# Mutating an antibody Fv against bacterial glutaredoxin

Target, bacterial glutaredoxin: MSNQVTVFSTDTCPYCTMMKSFLEQNDVSYTEVNVQHDQAAANRLVQATGQMGVPQTNINGEWVLGFDPSRVTELLKA

Starting Fv, numbered sequentially along each chain: VH: QVKLQQSGAEFVKAGASVKLSCKTSGYSISNLNMHWVKQSPGQGLEWIGEINLILDRLNYNQKFKGKATLTVDKSSSTAYMHLNSLTSEDSAVYYCTSAYFPDFSWGQGTTVTVSS VL: DIELTQSPLSLPVSLGDQASISCTSSQSPVDENEVPQLHWYLQKPGQSPKLLIYTVSNRYSGVPDRFSGSGSGTDFTLKISRVEAADLGIYFCSQRLDNLRTFGGGTKLEIK

In silico complex, binder last:
Amino acid sequence: MSNQVTVFSTDTCPYCTMMKSFLEQNDVSYTEVNVQHDQAAANRLVQATGQMGVPQTNINGEWVLGFDPSRVTELLKA
Amino acid sequence: QVKLQQSGAEFVKAGASVKLSCKTSGYSISNLNMHWVKQSPGQGLEWIGEINLILDRLNYNQKFKGKATLTVDKSSSTAYMHLNSLTSEDSAVYYCTSAYFPDFSWGQGTTVTVSS
Amino acid sequence: DIELTQSPLSLPVSLGDQASISCTSSQSPVDENEVPQLHWYLQKPGQSPKLLIYTVSNRYSGVPDRFSGSGSGTDFTLKISRVEAADLGIYFCSQRLDNLRTFGGGTKLEIK
């Protein structure tokens, strides 16, 4: 079973690092979009979720705001 | 960093069963995706399967379905692999490994020798 | 299943030589997140395998820069610019697509 996972991050973001580590240690593939140097991506993120903070993670079309491994786990099991 | 300590060598008769263990330290096994790999004489590597407690993930290579059973014990942070109905073709070194990426660790391997 | 074919099976070298090892996959190992799931391991004599290169071209922590990976589509290469005694052993490519991992048959790097 495959999951489409995108992590939105910035260069200096401890919780982004924690989210990526959580995915990696659980053998979950993901795309990273660093919004710090990509204003178009930053704008699209805010348009999609209404939030500017990172990390934000999209799993199969569903959003997880912040570092929330319990919610990520729920979505990966769905 | 995660460290994986595997159980000692097994010398067993054909038809018997064996249960191999892989104890984790550094990380709880409930936070890891654990893989098992067989290395046959002549050096071939075959992926046996994977287990992840949090994700309820349990996948087997079709070749090992019915031969291998993967379990974890959260309280002891130990992964197990049970091999049944052993034959000489099951004689190999068996590894546990805790990561697809980043590759944190491979266990030291457990040699299983099956005698007729 | 993705089959991985390595060549050569045995690669005799002199210390200081450049070495090149090929891995060809039966289909592209790029996953649903656009991650090329093609990896390289070294198993030194008497040791378990250790990761060298992940996702085609990225060196794992502590791996010397004389190791480099490249490739696209279905054809991938591991190069060692100057072989040292510590590099001897068996090299495996590996892939993971749809949570199914497979390995190449291995390439033994050995002294002439």
């Amino acid at each position: 079973m495959s999951n489409q996972v995108t992590v939105f991050s910035t260069d200096t973001c401890p919780y982004c690092t924690m989210m990526k580590s959580f995915l990696e240690q659980n053998d979950v593939s993901y795309t990273e979009v660093n919004v710090q140097h990509d204003q178009a991506a930053a704008n699209r993120l805010v348009q999609a979720t209404g939030q500017m903070g990172v990390p934000q993670t999209n799993i199969n079309g569903e959003w997880v705001l912040g570092f929330d491994p319990s919610r990520v786990t729920e979505l990966l099991k769905a | 960093q995660v460290k994986l300590q595997q159980s000692g060598a097994e010398f067993v008769k054909a038809g018997a069963s064996v249960k191999l263990s892989c104890k984790t330290s550094g990380y709880s096994i409930s936070n890891l995706n654990m893989h098992w790999v067989k290395q046959s004489p002549g050096q071939g590597l075959e992926w046996i399967g994977e287990i992840n407690l949090i994700l309820d993930r349990l996948n087997y290579n079709q070749k090992f379905k019915g031969k291998a059973t993967l379990t974890v014990d959260k309280s002891s942070s130990t992964a197990y692999m049970h091999l049944n109905s052993l034959t000489s073709e099951d004689s190999a070194v068996y590894y546990c490994t805790s990561a697809y990426f980043p590759d944190f660790s491979w266990g030291q391997g457990t040699t299983v020798t099956v005698s007729s | 299943d993705i089959e991985l074919t390595q060549s050569p099976l045995s690669l005799p070298v002199s210390l200081g030589d450049q070495a090149s090892i090929s891995c060809t996959s039966s289909q592209s190992p790029v996953d649903e997140n656009e991650v090329p799931q093609l990896h390289w391991y070294l198993q030194k004599p008497g040791q378990s395998p250790k990761l060298l290169i992940y996702t085609v071209s990225n060196r794992y922590s502590g791996v010397p820069d004389r190791f480099s990976g490249s490739g696209s589509g279905t054809d991938f290469t591991l190069k060692i610019s100057r072989v040292e005694a510590a590099d001897l052993g068996i090299y495996f490519c590996s892939q993971r697509l749809d949570n199914l991992r497979t390995f190449g048959g291995g390439t033994k790097l050995e002294i002439k």

All structures and binding effects here were computed, and none was tested experimentally.

## Heavy Tyr27Ile and Tyr100Phe

With isoleucine in place of heavy Tyr27 and phenylalanine in place of heavy Tyr100, the predicted hold on the target was about unchanged. Ile27 lost tyrosine's hydrogen bond and packing with target Gln25, suggesting that these were dispensable. Neither ring at heavy 100 made steady contact. The starting design remained the incumbent.

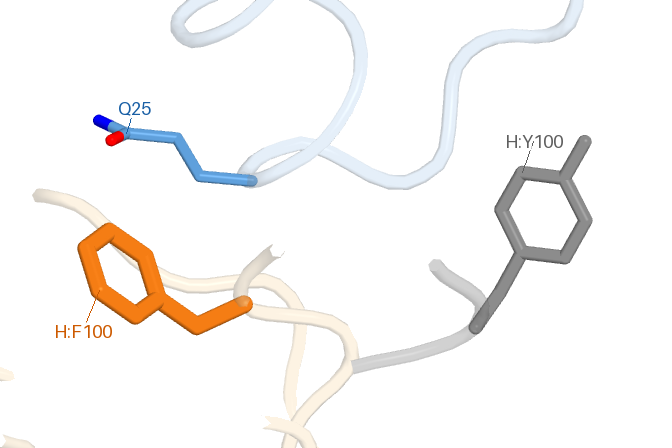
Heavy Tyr100Phe near target Gln25, with the old side chain (gray) overlaid on the new (orange) and the target in blue. Each close-up shows one of several predicted models, with close polar atoms joined by dashes; a bond that most other predictions lack is treated as absent in the text.

## Heavy Asn31Asp, Arg57Lys and Tyr100Arg; light Gln37Glu

Given aspartate, lysine and arginine in place of heavy Asn31, Arg57 and Tyr100, and glutamate in place of light Gln37, the Fv was predicted to bind far worse. Heavy Asn31 and Arg57 had hydrogen-bonded to target Gln25 and Asn26, respectively. No reliable complex emerged to show which mutation mattered.

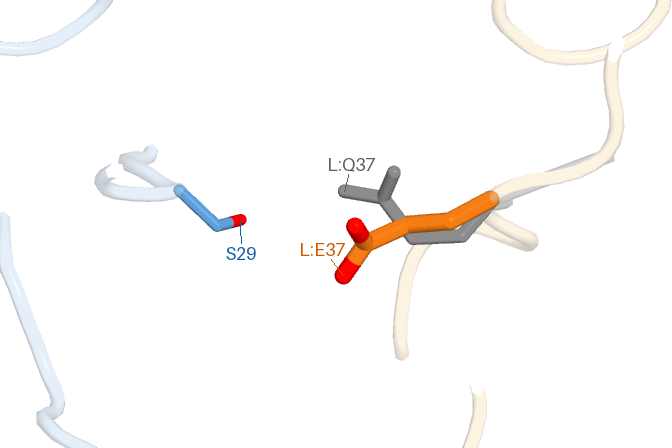
Light Gln37Glu on the earlier pose, near target Ser29.

## Heavy Asn52Met and Phe101Ile

Methionine in place of heavy Asn52 and isoleucine in place of heavy Phe101 were modeled, and appeared to impair binding greatly. The variant could not be placed confidently. Methionine could hardly have reproduced asparagine's hydrogen bond to target Asn26, and isoleucine lacked the ring that had rested on target Glu24.

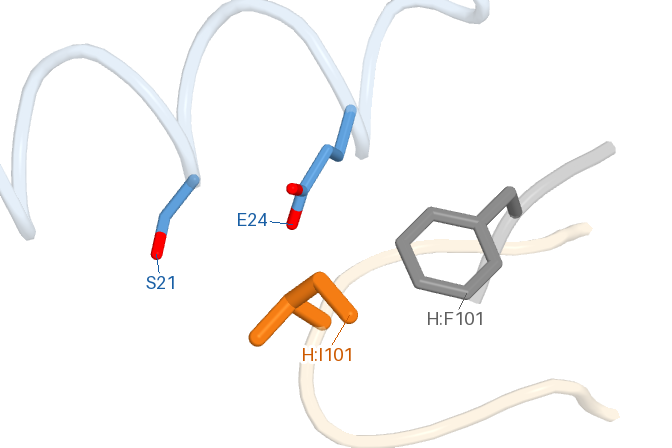
Heavy Phe101Ile on the earlier pose, near target Ser21 and Glu24.

## Heavy Ile54Lys and Phe104Met

With lysine in place of heavy Ile54 and methionine in place of heavy Phe104, the predicted hold loosened sharply, leaving no dependable pose. Ile54 had packed against target Thr73, whereas Phe104 had no steady contact, so putting a charge at a packing position was a plausible cause.

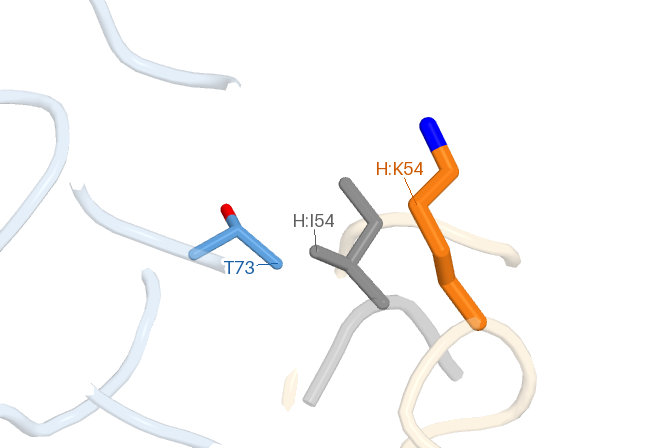
Heavy Ile54Lys on the earlier pose, near target Thr73.

## Heavy Ile54Leu and Phe101Tyr

Given leucine in place of heavy Ile54 and tyrosine in place of heavy Phe101, the Fv was predicted to bind better and became the incumbent. Leu54 kept target Thr73 and added Phe22, perhaps because leucine branches farther from the backbone. Tyr101 kept target Glu24 and added Tyr30. Either conservative mutation could have supplied the gain.

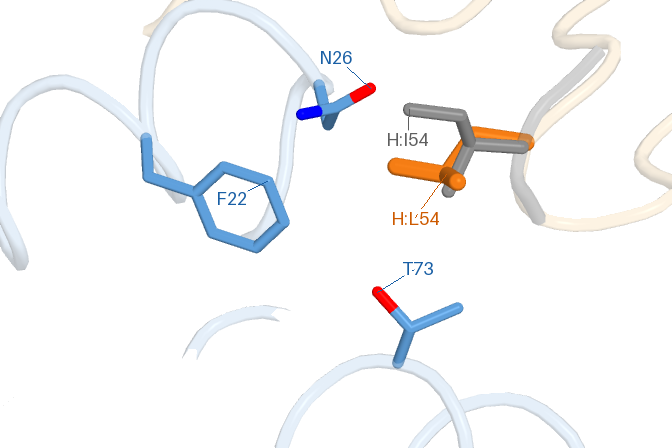
Heavy Ile54Leu with target Phe22, Asn26 and Thr73.

## Light Val30Pro and Leu97Ser

Proline in place of light Val30 and serine in place of light Leu97 appeared to enhance modeled binding, and both were carried forward. Neither position touched the target steadily, before or after, but the pose shifted, possibly through altered loop shapes.

Heavy Leu55 and Tyr101 gained packing against target Thr73 and Ser21, respectively, and heavy Arg57 bonded to the backbone of target Asp27. Heavy Asn31 and Asn33 lost backbone hydrogen bonds to target Gln25, and Asn33 stopped packing against target Asp27.

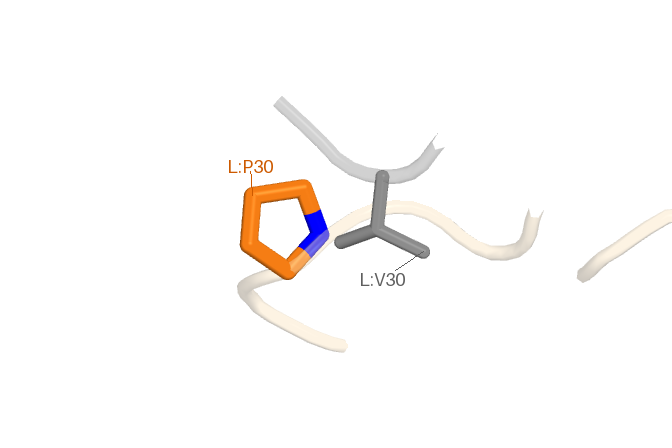
Light Val30Pro, with no target residue close enough to draw.

## Heavy Ala99Ile; light Thr55Ser

With isoleucine in place of heavy Ala99 and serine in place of light Thr55, the computed hold weakened greatly and the pose became uncertain. Ala99 had grazed target Gln25, while Thr55 had packed against and hydrogen-bonded to target Glu24. Isoleucine's bulk near the backbone or the loss of threonine's methyl group may have been responsible.

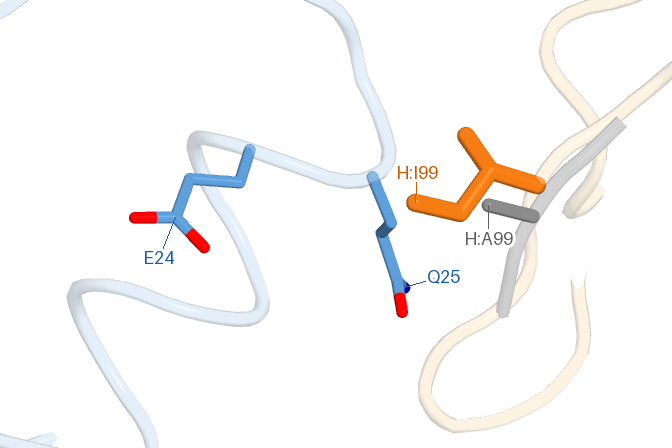
Heavy Ala99Ile with target Glu24 and Gln25.

## Heavy Asn33Phe; light Val35Ile

Given phenylalanine in place of heavy Asn33 and isoleucine in place of light Val35, the Fv was expected to bind far worse. Phenylalanine could not supply asparagine's hydrogen bond to target Asp27, and isoleucine might have disturbed valine's packing and backbone pairing with target Tyr30. Without a trustworthy pose, both explanations stayed open.

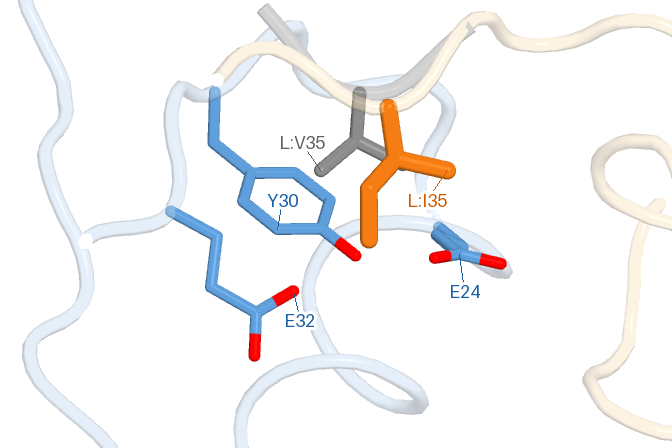
Light Val35Ile on the earlier pose, near target Glu24, Tyr30 and Glu32.

## Heavy Asn33Tyr; light Asn33Thr

Tyrosine in place of heavy Asn33 and threonine in place of light Asn33 were modeled, and appeared to impair binding severely, with no convincing complex. The heavy asparagine had contacted target Asn26 and Asp27, and the light one target Thr31 and Glu32. A large ring at heavy 33 again looked suspect, though it was not tested alone.

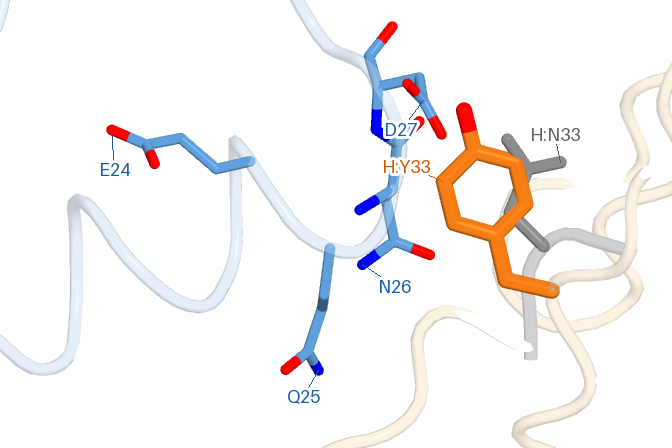
Heavy Asn33Tyr on the earlier pose, near target Glu24 through Asp27.

## Heavy Asn33His, Ala99Arg and Pro102Phe; light Arg96His

With histidine, arginine and phenylalanine in place of heavy Asn33, Ala99 and Pro102, and histidine in place of light Arg96, the predicted hold tightened. This variant became the incumbent.

Heavy His33, a compact polar ring, traded a hydrogen bond to target Asp27 for one to the Gln25 backbone, and lay against Asn26 and Asp27. Heavy Arg99 reached much farther than alanine, forming a salt bridge with target Glu24, a hydrogen bond to Ser21 and packing with Gln25. Heavy Phe102 covered target Thr17, Met18 and Ser21, a helical surface that proline had left unused.

Light His96 kept arginine's packing against target Asp27 but lost its hydrogen bond there, as did heavy His35 and Arg57. Meanwhile, heavy Tyr101 gained target Met18 and Phe22. Broader coverage of the helix probably outweighed the losses, although no single mutation could be credited.

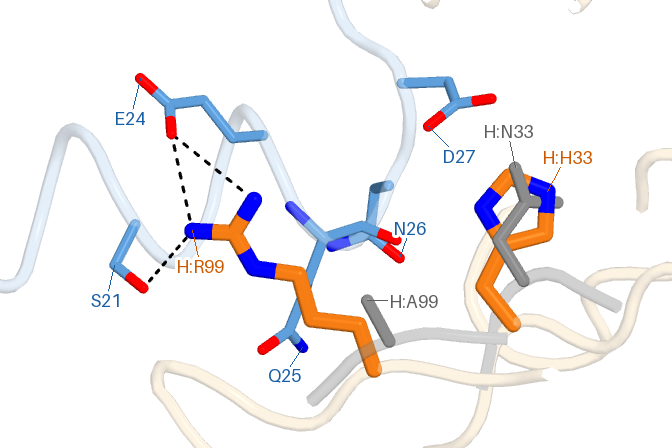
Heavy Asn33His and Ala99Arg with target Ser21 and Glu24 through Asp27.

## Heavy Asp56Ile and Arg99Lys

Given isoleucine in place of heavy Asp56 and lysine in place of heavy Arg99, the Fv was predicted to bind far worse. Ile56 reduced a salt bridge with target Lys77 to simple packing. Lys99 paired with target Asp27, abandoning Glu24 and Ser21. Keeping the positive charge thus did not preserve the contacts of arginine, whose broad guanidinium group can serve several partners.

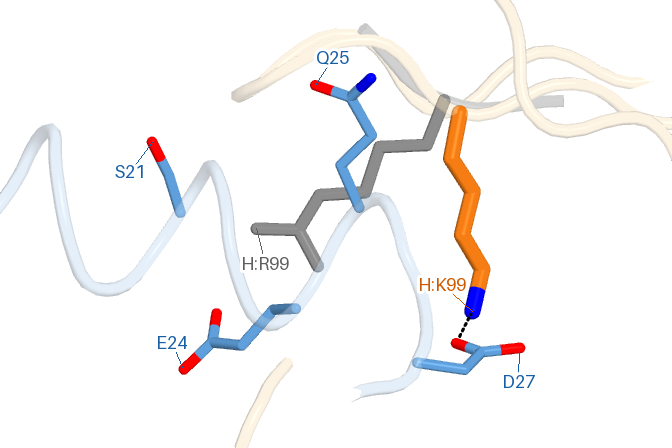
Heavy Arg99Lys with target Ser21, Glu24, Gln25 and Asp27.

## Heavy Tyr101Phe; light Asp98Trp

Phenylalanine in place of heavy Tyr101 and tryptophan in place of light Asp98 appeared to leave modeled binding about the same, so the incumbent stayed. Phe101 retained tyrosine's contacts, including target Met18, Phe22 and Phe67, suggesting that the hydroxyl was unnecessary. Trp98 exchanged hydrogen bonds to target Ser29 for backbone pairing with Asp27 and packing against Val28.

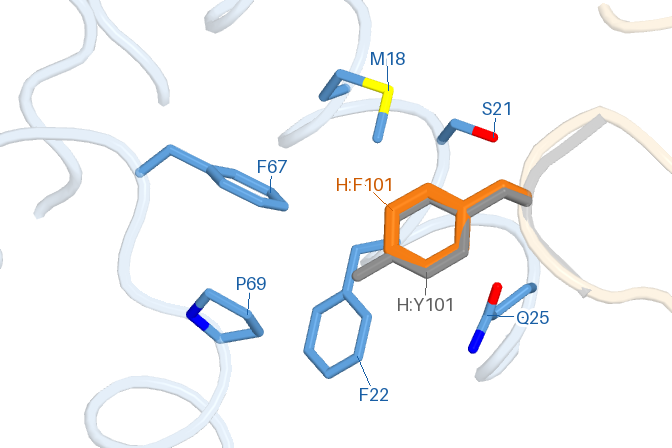
Heavy Tyr101Phe with target Met18, Ser21, Phe22, Gln25, Phe67 and Pro69.

## Heavy Glu50Met, Arg99Gly and Tyr101Arg; light Glu34Lys

With methionine, glycine and arginine in place of heavy Glu50, Arg99 and Tyr101, and lysine in place of light Glu34, the predicted hold loosened drastically. No credible pose remained. Losing both the salt bridge to target Glu24 and the aromatic packing probably outweighed any relief of repulsion between heavy Glu50 and target Asp27. Light Glu34 had only brushed the target.

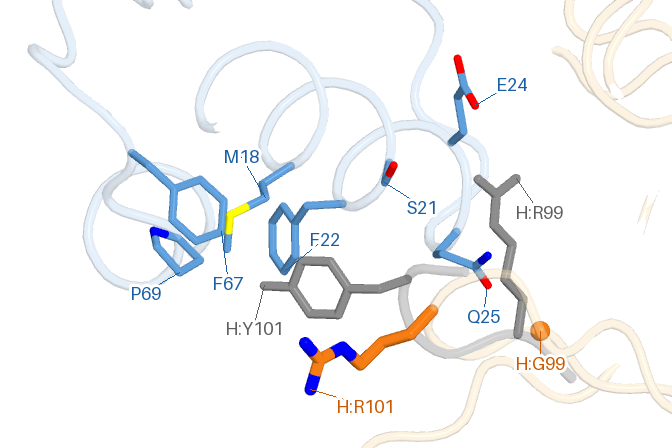
Heavy Tyr101Arg and Arg99Gly near target Met18, Phe22, Glu24 and Phe67.

## Heavy Leu54Met and Tyr101Phe

Given methionine in place of heavy Leu54 and phenylalanine in place of heavy Tyr101, the Fv was expected to bind about equally well, and neither mutation was kept. Methionine, also nonpolar, matched leucine's packing against target Phe22 and Thr73. Phenylalanine again reproduced tyrosine's contacts.

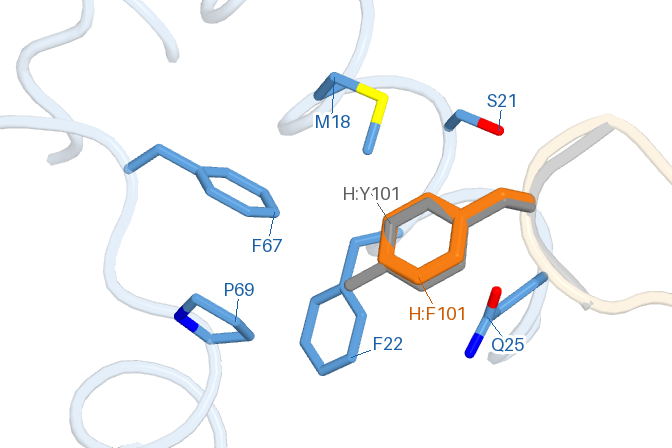
Heavy Tyr101Phe beside target Met18, Ser21, Phe22, Gln25 and Phe67.

## Heavy Phe102Leu; light Asp98Pro

Leucine in place of heavy Phe102 and proline in place of light Asp98 were modeled, and appeared to leave binding essentially unaffected. Leu102 kept target Ser21 but lost Thr17 and Met18, while Pro98 lay against target Ser29 without aspartate's hydrogen bonds. Heavy Arg57, Arg99 and Tyr101 also lost hydrogen bonds, so the contacts did not explain this tolerance. The incumbent stayed.

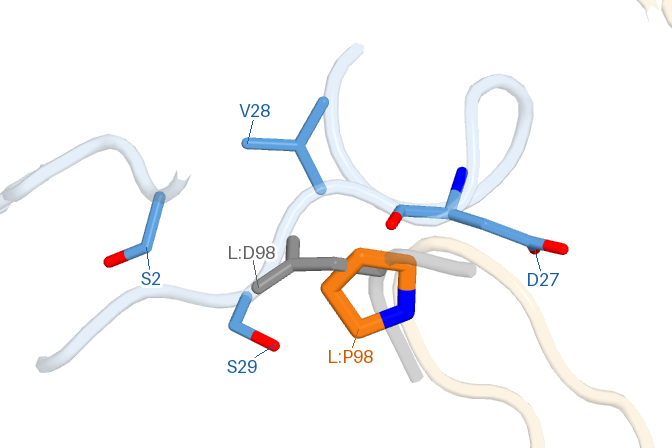
Light Asp98Pro with target Ser2, Asp27, Val28 and Ser29.

## Heavy His33Phe; light Glu34Gly

With phenylalanine in place of heavy His33 and glycine in place of light Glu34, the computed hold became far weaker. Phe33 still packed but lost the hydrogen bond to the target's Gln25 backbone, consistent with a need for compact polarity. Light 34 remained peripheral, yet light Gln37 and Thr55 lost bonds to target Val28 and Glu24, so glycine's flexibility may also have contributed.

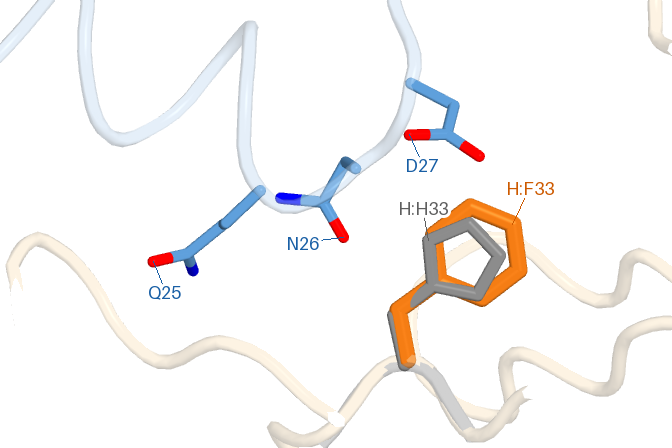
Heavy His33Phe with target Gln25, Asn26 and Asp27.

## Heavy Arg99Phe; light Arg101Ser

Given phenylalanine in place of heavy Arg99 and serine in place of light Arg101, the Fv was predicted to bind far worse and found no reliable pose. The arginines had formed salt bridges with target Glu24 and Asp27, respectively. Removing both positive charges presumably left this acidic patch poorly matched.

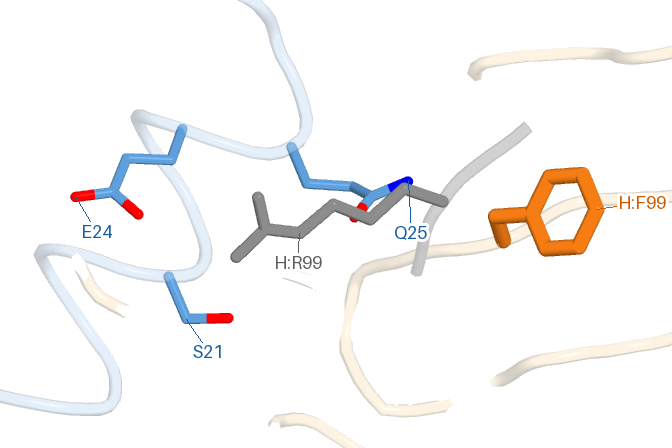
Heavy Arg99Phe with target Ser21, Glu24 and Gln25.

## Heavy Glu50Gln and Tyr101Asn; light Asp98Glu and Arg101Lys

Glutamine and asparagine in place of heavy Glu50 and Tyr101, with glutamate and lysine in place of light Asp98 and Arg101, appeared to impair modeled binding. Heavy Asn101 kept the backbone hydrogen bonds but lost the ring's packing. Light Glu98 lost the bonds to target Ser29, and light Lys101 the salt bridge to target Asp27. Removing the like charge at heavy 50, and regaining a bond from heavy His35 to target Asp27, apparently did not compensate.

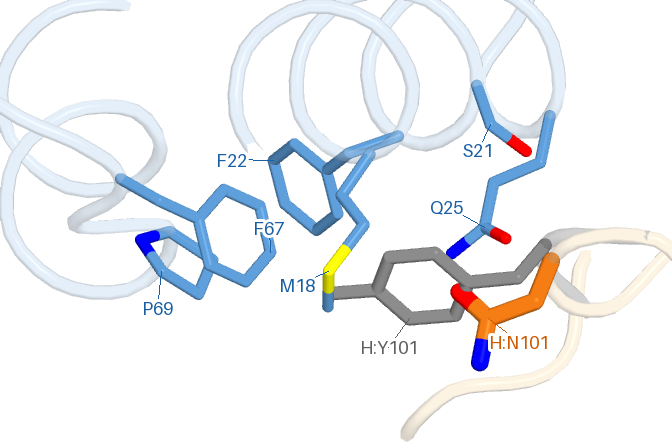
Heavy Tyr101Asn with target Met18, Ser21, Phe22, Gln25 and Phe67.

## The final design and what the predictions favored

The best design carried heavy His33, Leu54, Arg99, Tyr101 and Phe102 with light Pro30, His96 and Ser97, and was predicted to bind far better than the start, through a confidently modeled interface.

Final Fv: VH: QVKLQQSGAEFVKAGASVKLSCKTSGYSISNLHMHWVKQSPGQGLEWIGEINLLLDRLNYNQKFKGKATLTVDKSSSTAYMHLNSLTSEDSAVYYCTSRYYFDFSWGQGTTVTVSS VL: DIELTQSPLSLPVSLGDQASISCTSSQSPPDENEVPQLHWYLQKPGQSPKLLIYTVSNRYSGVPDRFSGSGSGTDFTLKISRVEAADLGIYFCSQHSDNLRTFGGGTKLEIK

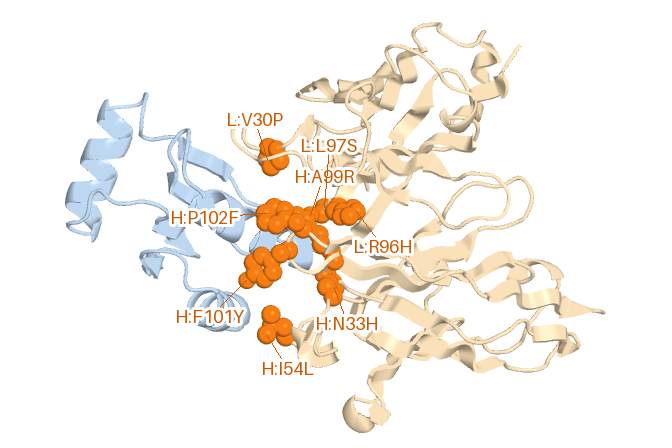
The final complex, with the target pale blue, the binder pale orange and mutated side chains as orange spheres.

The predictions favored an aromatic ring at heavy 101 against target Met18, Phe22 and Phe67, and leucine or methionine at heavy 54 against target Phe22 and Thr73. Around these they favored complementary charges: heavy Arg99 for target Glu24, light Arg101 for target Asp27, and heavy Asp56 for target Lys77. A compact hydrogen-bonding residue suited heavy 33, heavy Asn52 bonded to target Asn26, and light Asn33 and Val35 paired with the target's backbone at Glu32 and Tyr30.

Heavy 102 tolerated leucine, and light 98 tryptophan or proline. The predictions argued against phenylalanine or tyrosine at heavy 33, lysine at heavy 54, nonaromatic residues at heavy 101, and replacing the salt-bridging arginines even with lysine, although each warning came from variants with several mutations.